Reading the interface of a minibinder against a zinc/iron-chelating domain protein

The starting design is a 64-residue helical minibinder, and its target is a zinc/iron-chelating domain-containing protein from Alphaproteobacteria.

Target sequence: MSNTAELRADCTRCAALCCMAPAFDKSESFAIDKPASTPCPKLSSSGACTIHEKREELGFSGCIVYECLGAGQRVTQEVFEGRSWLEEPALKDRMTRAFLAMRKIHELLAMLAAAEALPLDEEERQRMADLQADLNPPEGWSEEALARAPIEEMTARTNMFLRSLRKHVGAGSAP

Starting binder: MSSKKKKKLKKLMKELRKQLDEEEIKDLDSEKLYEIFRKVAKKQKIDYEYYIIFMLFKILVLNN

Co-folded model of the target and the binder:
């Protein structure tokens, strides 16, 4: 059975979660401040970004480079069974919490997938597989499981493993 | 990751290592690393797939 998470966004199957869930801090990448779990002012009631083609011009370059890594459609379709805060506003905070947790999990999975290109030894391959199984369990993620997931510990373990791979790239500058 | 993307990644990593050695940058930080990465990708802004590699390289190269 394949245990590989889909790490490419499919926004046609997503409840516009990246436009609602994450906070924006006003910067060169975001023209506005936006609290978490608050729909972006540029998001239409139908879930479409009204400035999509002008995001860079209007100071929203952060939205162009942002990638949910497939967390958006997975939360919408797998965790919430196709339901959306756009039709059921009471789901907004629940979908936010699930999205932020899933996005972090998918970020870690994406970095591990990229690390597969390194010349890993057998012990390193096993450690990677163990991390992948913890981050993407075969039973999937429920809302309750995501709420209980030890995200900080998973992040620390994954980053520690990735740092142990420095020997494969000949890092020369920043001990 | 597909065989085509893995091959592309290996080539990118090799070129990045070459550039880091050639530039002899002192006090390498995330901003300097991103600029090197952008030059190797030959883009003002790297696409999503290359951005994941950049995130990985931050961990592999910088001591944060």
């Amino acid at each position: 059975m394949s245990n590989t998470a889909e790490l490419r966004a499919d926004c046609t199957r997503c409840a516009a979660l990246c436009c609602m869930a994450p906070a924006f801090d006003k910067s060169e990448s975001f023209a506005i401040d936006k609290p978490a779990s608050t729909p972006c002012p540029k998001l239409s009631s139908s879930g479409a970004c009204t400035i999509h083609e002008k995001r860079e011009e209007l100071g929203f370059s952060g939205c162009i480079v942002y990638e949910c890594l497939g967390a958006g459609q997975r939360v919408t379709q797998e965790v919430f069974e196709g339901r959306s805060w756009l039709e059921e506003p009471a789901l907004k905070d629940r979908m936010t919490r699930a999205f932020l947790a899933m996005r972090k999990i998918h970020e870690l999975l994406a970095m591990l997938a990229a690390a597969e290109a390194l010349p890993l030894d057998e012990e390193e391959r096993q450690r990677m597989a163990d991390l992948q199984a913890d981050l993407n369990p075969p039973e999937g993620w429920s809302e309750e499981a995501l709420a209980r997931a030890p995200i900080e510990e998973m992040t620390a373990r994954t980053n520690m493993f990735l740092r142990s791979l420095r020997k494969h790239v000949g890092a020369g500058s920043a001990p | 990751m597909s065989s085509k993307k893995k091959k592309k990644l290996k080539k990118l990593m090799k070129e990045l290592r070459k550039q880091l050695d050639e530039e002899e940058i002192k006090d390498l930080d995330s901003e300097k690393l991103y600029e090197i990465f952008r030059k190797v990708a030959k883009k003002q802004k790297i696409d999503y797939e290359y951005y994941i590699i950049f995130m990985l390289f931050k961990i592999l190269v910088l001591n944060n």

All structures and binding outcomes here come from computer prediction, not from experiments.

The binder's third helix lays Ile52, Met55, Leu56, Ile59 and Leu60 across a largely nonpolar target surface that includes Ala110, Met111, Ala114, Leu162 and Val169. Its first helix rests against the target's Ala114, Ala117 and Leu118, while its loop residues Tyr48 and Glu49 meet the target's Arg8. Each mutant is made from, and compared with, the best design so far, called the baseline.

What does K10Y/K14M/R38K do? Predicted affinity increases greatly, and this mutant becomes the baseline. In the binder's first helix, Lys10 only grazed the target's Ala117 and Lys14 had no lasting partner. Now Tyr10 lies against the target's Leu118 and Pro119, and Met14 against Val169. Position 38 stays out of contact. The added nonpolar packing probably explains the gain, though the changes are not tested separately.

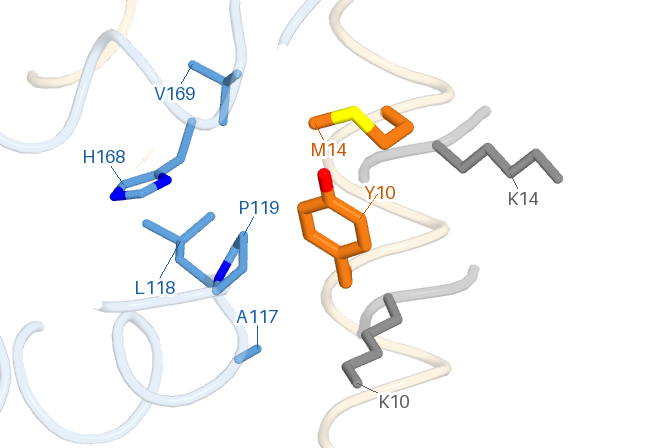
K10Y and K14M near the target's Leu118, Pro119 and Val169, with old side chains gray, new ones orange and target residues blue. Dashes in these pictures mark polar contacts in a single prediction; the description keeps to bonds found in a majority of the models.

How does Y50F/I52E/L56E fare? Predicted binding is sharply reduced, and the binder cannot be placed reliably. Its Ile52 covered the target's Leu69, Ala110 and Met111, and its Leu56 covered Ala114, Ala115 and Leu162, while Tyr50 was outside the interface. Burying carboxylates on such a surface would strip them of water without supplying a partner, a likely cause.

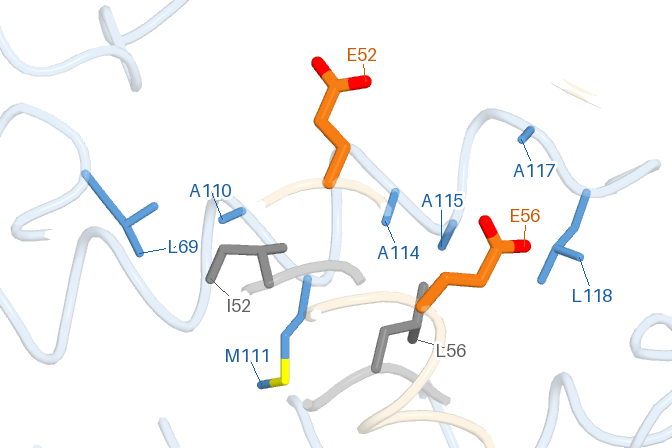
I52E and L56E beside the target's Ala110, Met111, Ala114 and Ala115.

What comes of K6I/I52L/L60I? The mutant ranks far lower in the prediction. The binder's Ile6 keeps the target's Ala117 but loses Glu116, and Leu52 trades Leu69 and Met111 for Ala114. Ile60 stays with the target's Arg166 but leaves Leu165 and Val169, and backbone hydrogen bonds from binder positions 59 and 62 to Arg166 disappear. Leucine and isoleucine differ only in branching, so shape may matter here.

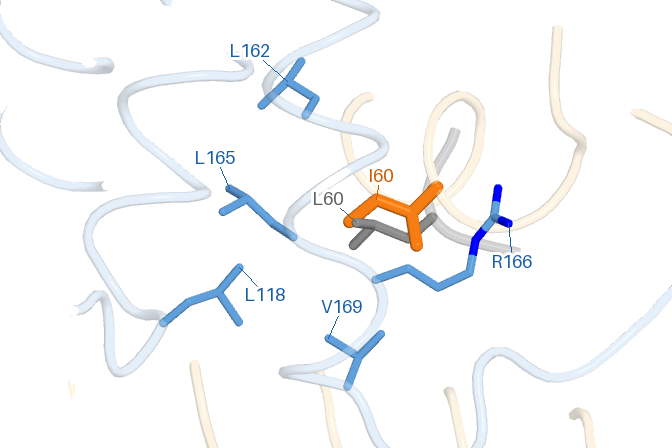
L60I near the target's Leu165, Arg166 and Val169.

What happens with L9F/Y10F/N63H? It is predicted to be very damaging, leaving no trustworthy arrangement of the complex. In the baseline, the binder's Leu9 touches the target's Ala114 and Ala117, Tyr10 touches Leu118 and Pro119, and Asn63 hydrogen-bonds to Arg166. The mutant adds bulk, removes a hydroxyl and replaces an amide, but the contacts cannot say which matters.

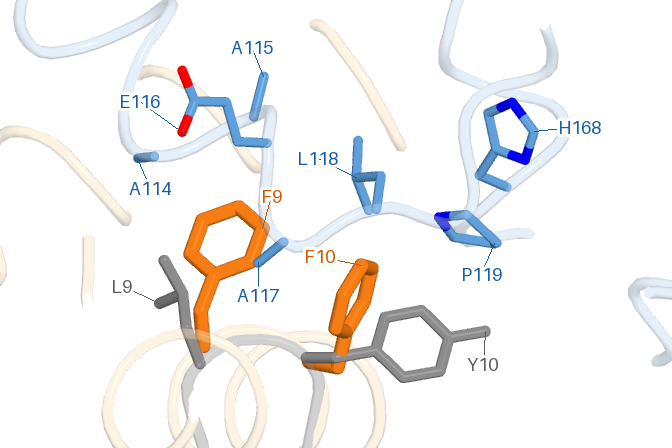
L9F and Y10F laid onto the baseline's pose, near the target's Ala114, Ala117, Leu118 and Pro119.

Where does Y48F/I59L stand? It comes out ahead in the prediction and is adopted as the baseline. The binder's Phe48, lacking tyrosine's hydroxyl, keeps the target's Arg8 and adds Leu7. Leu59 retains the target's Met111, Leu162 and Arg163 and reaches Asn159, although its backbone bond to Arg166 lapses. The binder's Glu49 also regains a salt bridge with Arg8. Either change could be improving the fit.

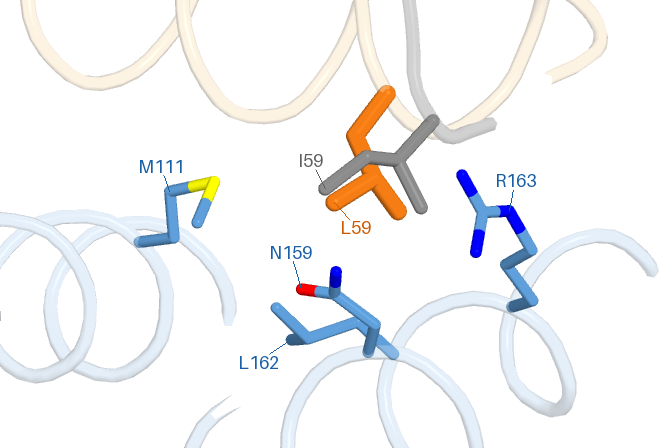
I59L among the target's Met111, Asn159, Leu162 and Arg163.

What is the effect of I52A/N63D? Predicted affinity decreases. The binder's Ile52 spanned the target's Ala110 and Ala114, whereas Ala52 reaches only Ala110. Asp63, like the asparagine before it, hardly meets the target's Arg166, so the new charge finds no salt bridge. The binder's Glu49 also parts from the target's Arg8. Thinner packing under the third helix is a plausible cause.

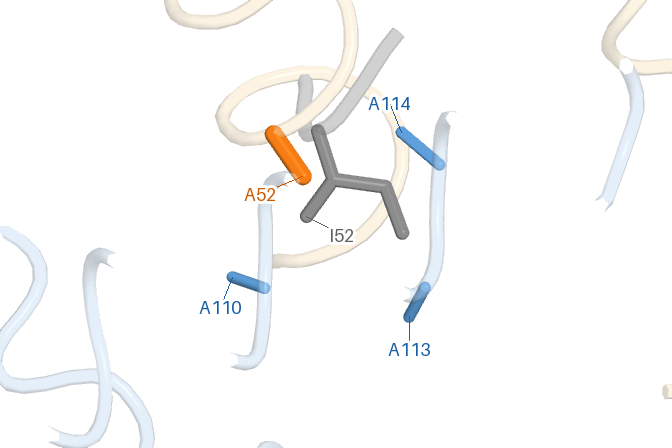
I52A facing the target's Ala110, Ala113 and Ala114.

And S3E/K39E/L62F? Predicted binding is greatly reduced. Binder positions 3 and 39 are out of contact before and after, and Phe62 gains a backbone hydrogen bond to the target's Arg166. Elsewhere, the binder's Phe48 and Glu49 let go of the target's Arg8, and its Arg17 leaves Val169. The contacts at the changed positions do not explain the drop.

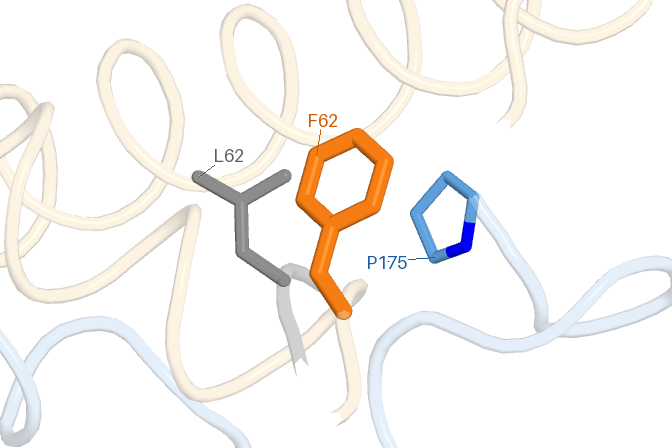
L62F with the target's Pro175.

How does D21H/M55A/N63M compare? It comes out behind in the prediction, and the binder shifts on the target. Its Met55 reached the target's Leu69, Glu107, Ala110 and Met111, but Ala55 keeps only Ala110. Met63 picks up the target's Leu165 and Val169 and a backbone bond to Arg166, while His21 remains off the interface. Losing the long, flexible side chain at 55 may outweigh those gains.

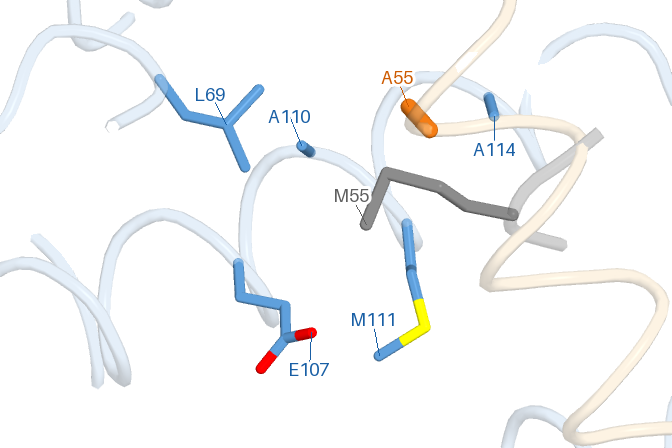
M55A near the target's Leu69, Glu107, Ala110 and Met111.

What follows from L9F/L59A/L62Q? Predicted binding is essentially unchanged, and the baseline stays. The binder's Phe9 skims the target's Ala117, much as leucine did. Ala59 gives up close packing with the target's Met111, Asn159, Leu162 and Arg163, while Gln62 gains a backbone bond to Arg166. Fresh contacts, such as the binder's Leu56 with the target's Leu118, may compensate, or position 59 may matter less than its contacts suggest.

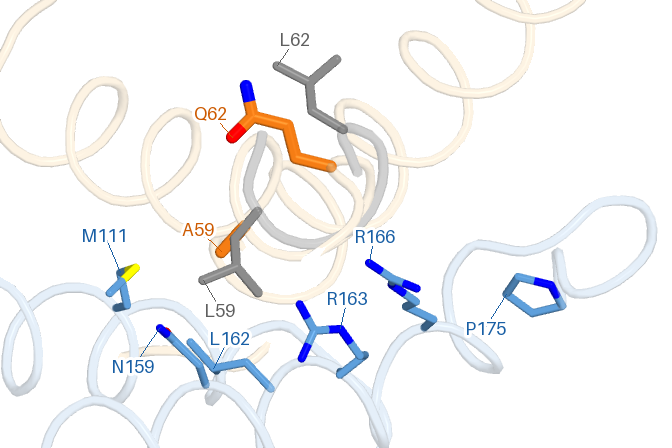
L59A and L62Q near the target's Met111, Leu162, Arg163 and Arg166.

What about R17L/F48V? Predicted affinity decreases steeply. The binder's Leu17 keeps the target's Val169 but loses Gly170. Val48 loses the ring's contacts with the target's Leu7 and Arg8 and only brushes Glu67. The binder's Tyr10 also drops a hydrogen bond to the backbone of the target's His168. Both replacements are shorter and may lack the necessary reach.

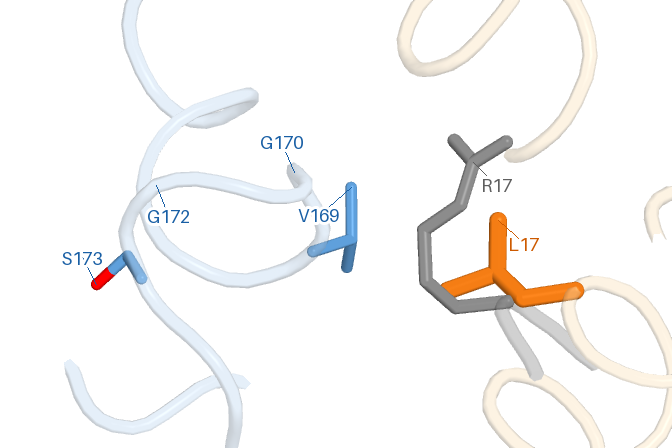
R17L beside the target's Val169 and Gly170.

How does R17N/L28M/L56D turn out? The prediction ranks it much lower and settles on no dependable binding mode. The binder's Arg17 lay along the target's Val169 and Gly170, and Leu28 was away from the interface. Its Leu56 sat on the target's Ala114, Ala115 and Leu162. As with glutamate earlier, an acid on this nonpolar patch is the leading suspect.

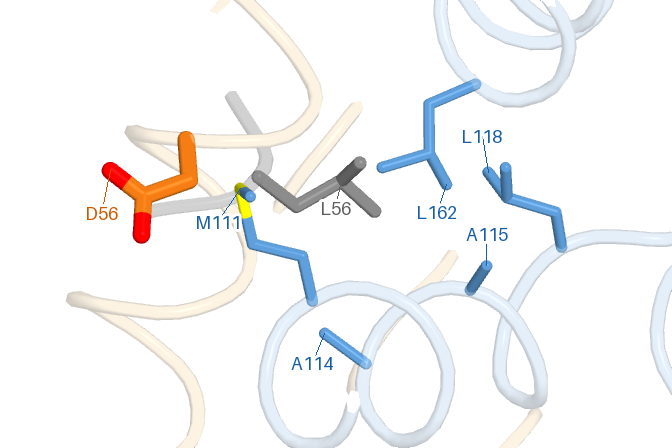
L56D laid onto the baseline's pose, near the target's Ala114, Ala115 and Leu162.

What does the prediction make of K6Q/F48L? The mutant comes out behind. The binder's Gln6 preserves lysine's contacts with the target's Glu116 and Ala117, though without the positive charge. Leu48 keeps the target's Arg8 but exchanges Leu7 for Glu67, and the neighboring Glu49 loses its salt bridge. Together with the valine mutant, this suggests that binder position 48 prefers an aromatic ring.

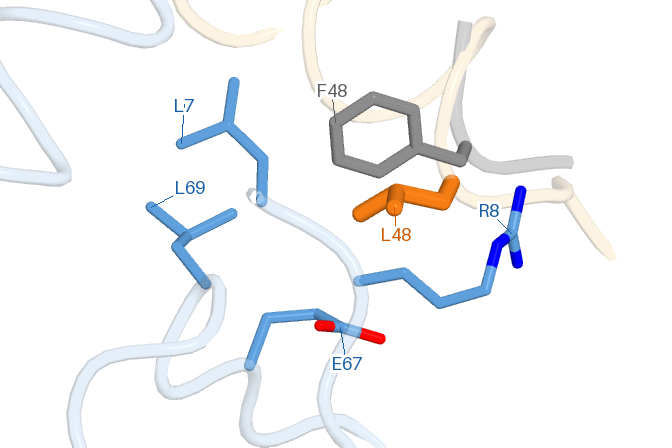
F48L among the target's Leu7, Arg8, Glu67 and Leu69.

Where does Y10V/Y51K/L62D land? Predicted binding is heavily reduced. The binder's Tyr10 covered the target's Leu118, Pro119 and His168 and hydrogen-bonded to the His168 backbone, whereas Val10 reaches only Ala117. Lys51 loses tyrosine's contact with the target's Glu67 despite its complementary charge. Asp62 gains a backbone bond to the target's Arg166. The missing ring and hydroxyl at 10 probably contribute to the loss.

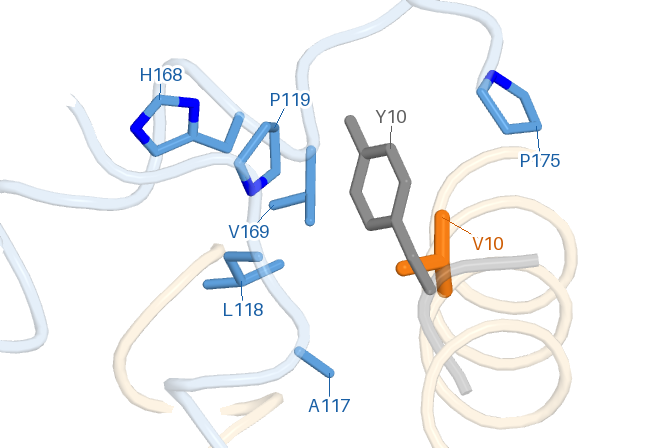
Y10V near the target's Ala117, Leu118, Pro119 and His168.

What results from R17N/Y51W/N63R? The combination is predicted to be strongly damaging. The binder's Asn17 scarcely reaches the target's Val169 and Gly170, while Trp51 keeps Glu67 and adds Leu69. Arg63 only grazes the target's Arg163, bringing positive charge toward an already positive patch. The shorter reach at 17 or repulsion at 63 could be responsible, and the larger ring does not make up for it.

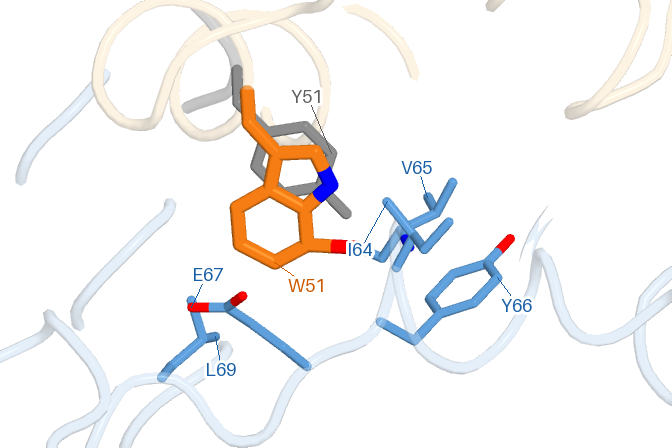
Y51W near the target's Val65, Glu67 and Leu69.

How does E49W/I52L/M55Y do? Predicted affinity decreases. The binder's Trp49 trades the salt bridge with the target's Arg8 for contact with Ala113. Leu52 loses the target's Ala114, and Tyr55 keeps only Met111 from methionine's broad footprint. A rigid ring may follow this surface less closely than a flexible chain does.

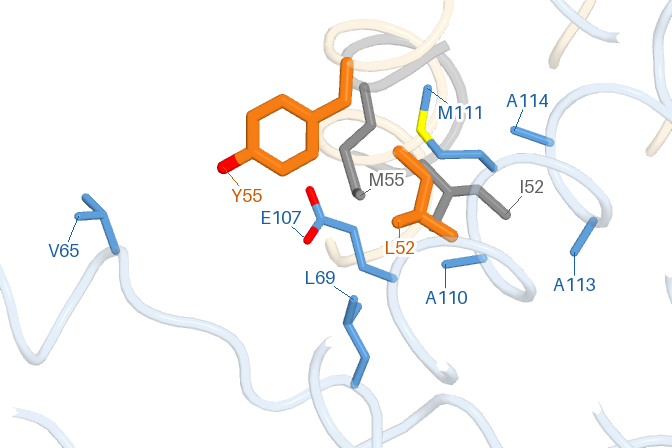
I52L and M55Y facing the target's Leu69, Ala110, Met111 and Ala114.

What happens under I52F/L60W/L62Y? The mutant falls far behind in the prediction, with no credible placement on the target. The binder's Ile52 fitted against the target's Ala110 and Ala114, Leu60 against Arg166 and Val169, and Leu62 was only loosely near Arg166. Large rings may crowd the third helix off its site, although no dependable structure shows this.

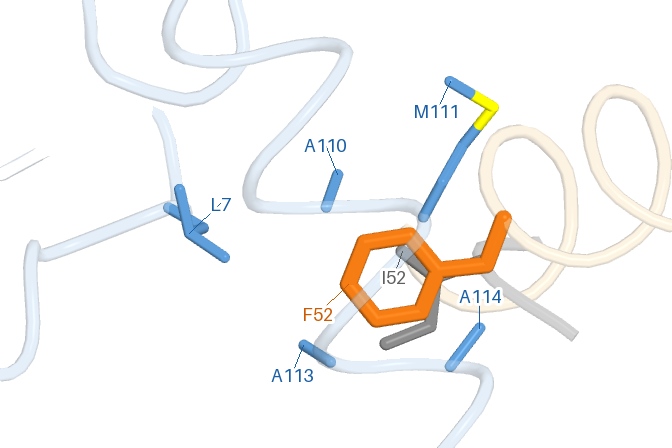
I52F near the target's Ala110, Met111 and Ala114.

And what does R17K/E49S/Y51N bring? Predicted binding is improved, making this the new baseline. The binder's Lys17, still long and positive, keeps the target's Val169. Ser49 gives up the salt bridge with the target's Arg8, and both it and Asn51 hydrogen-bond to Glu67. The binder's Phe48 moves from the target's Leu7 and Arg8 toward Ala110. Small polar groups that donate hydrogen bonds suit a carboxylate, which may explain the gain, and the salt bridge appears dispensable.

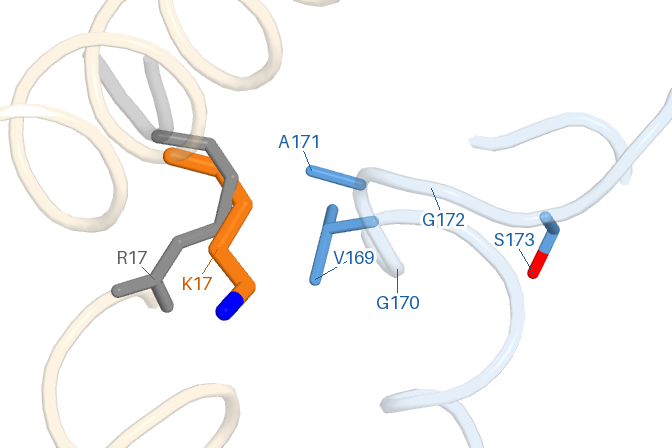
R17K beside the target's Val169 and Gly170.

That mutant is the best design overall. It carries K10Y/K14M/R17K/R38K/Y48F/E49S/Y51N/I59L, ranks far higher than the start in predicted binding, and has a confidently modelled interface.

Final binder: MSSKKKKKLYKLMMELKKQLDEEEIKDLDSEKLYEIFKKVAKKQKIDFSYNIIFMLFKLLVLNN

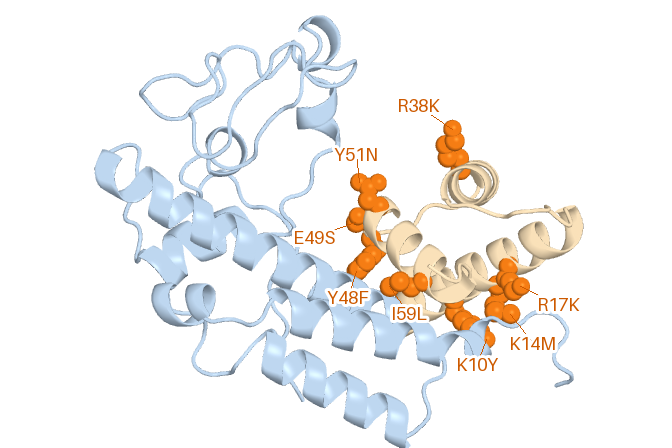
The whole final complex, with the target pale blue, the binder pale orange and side chains that differ from the start as orange spheres.

What does this target want from a binder? Since changes always came in groups, each preference is an inference. The predictions favor a third helix with Ile52, Met55, Leu56 and Leu60 covering the target's nonpolar surface from Leu69 and Ala110 across to Leu162 and Val169. Leucine suits binder position 59, though alanine is tolerated there in one combination. On the first helix, they favor Tyr10 against the target's Leu118 and Pro119, with Met14 and a long, basic residue at 17 against Val169.

At the edges, the predictions favor an aromatic ring at binder position 48, small hydrogen-bond donors at 49 and 51 for the target's Glu67, and Asn63 near Arg166. They disfavor acids at binder positions 52 and 56, large rings at 52, 55 and 60, and cutting back the side chains at 10, 48, 52 or 55. Even exchanging leucine and isoleucine at 52 or 60 appears only in mutants with weaker predicted binding, so shape seems to count as much as nonpolar character.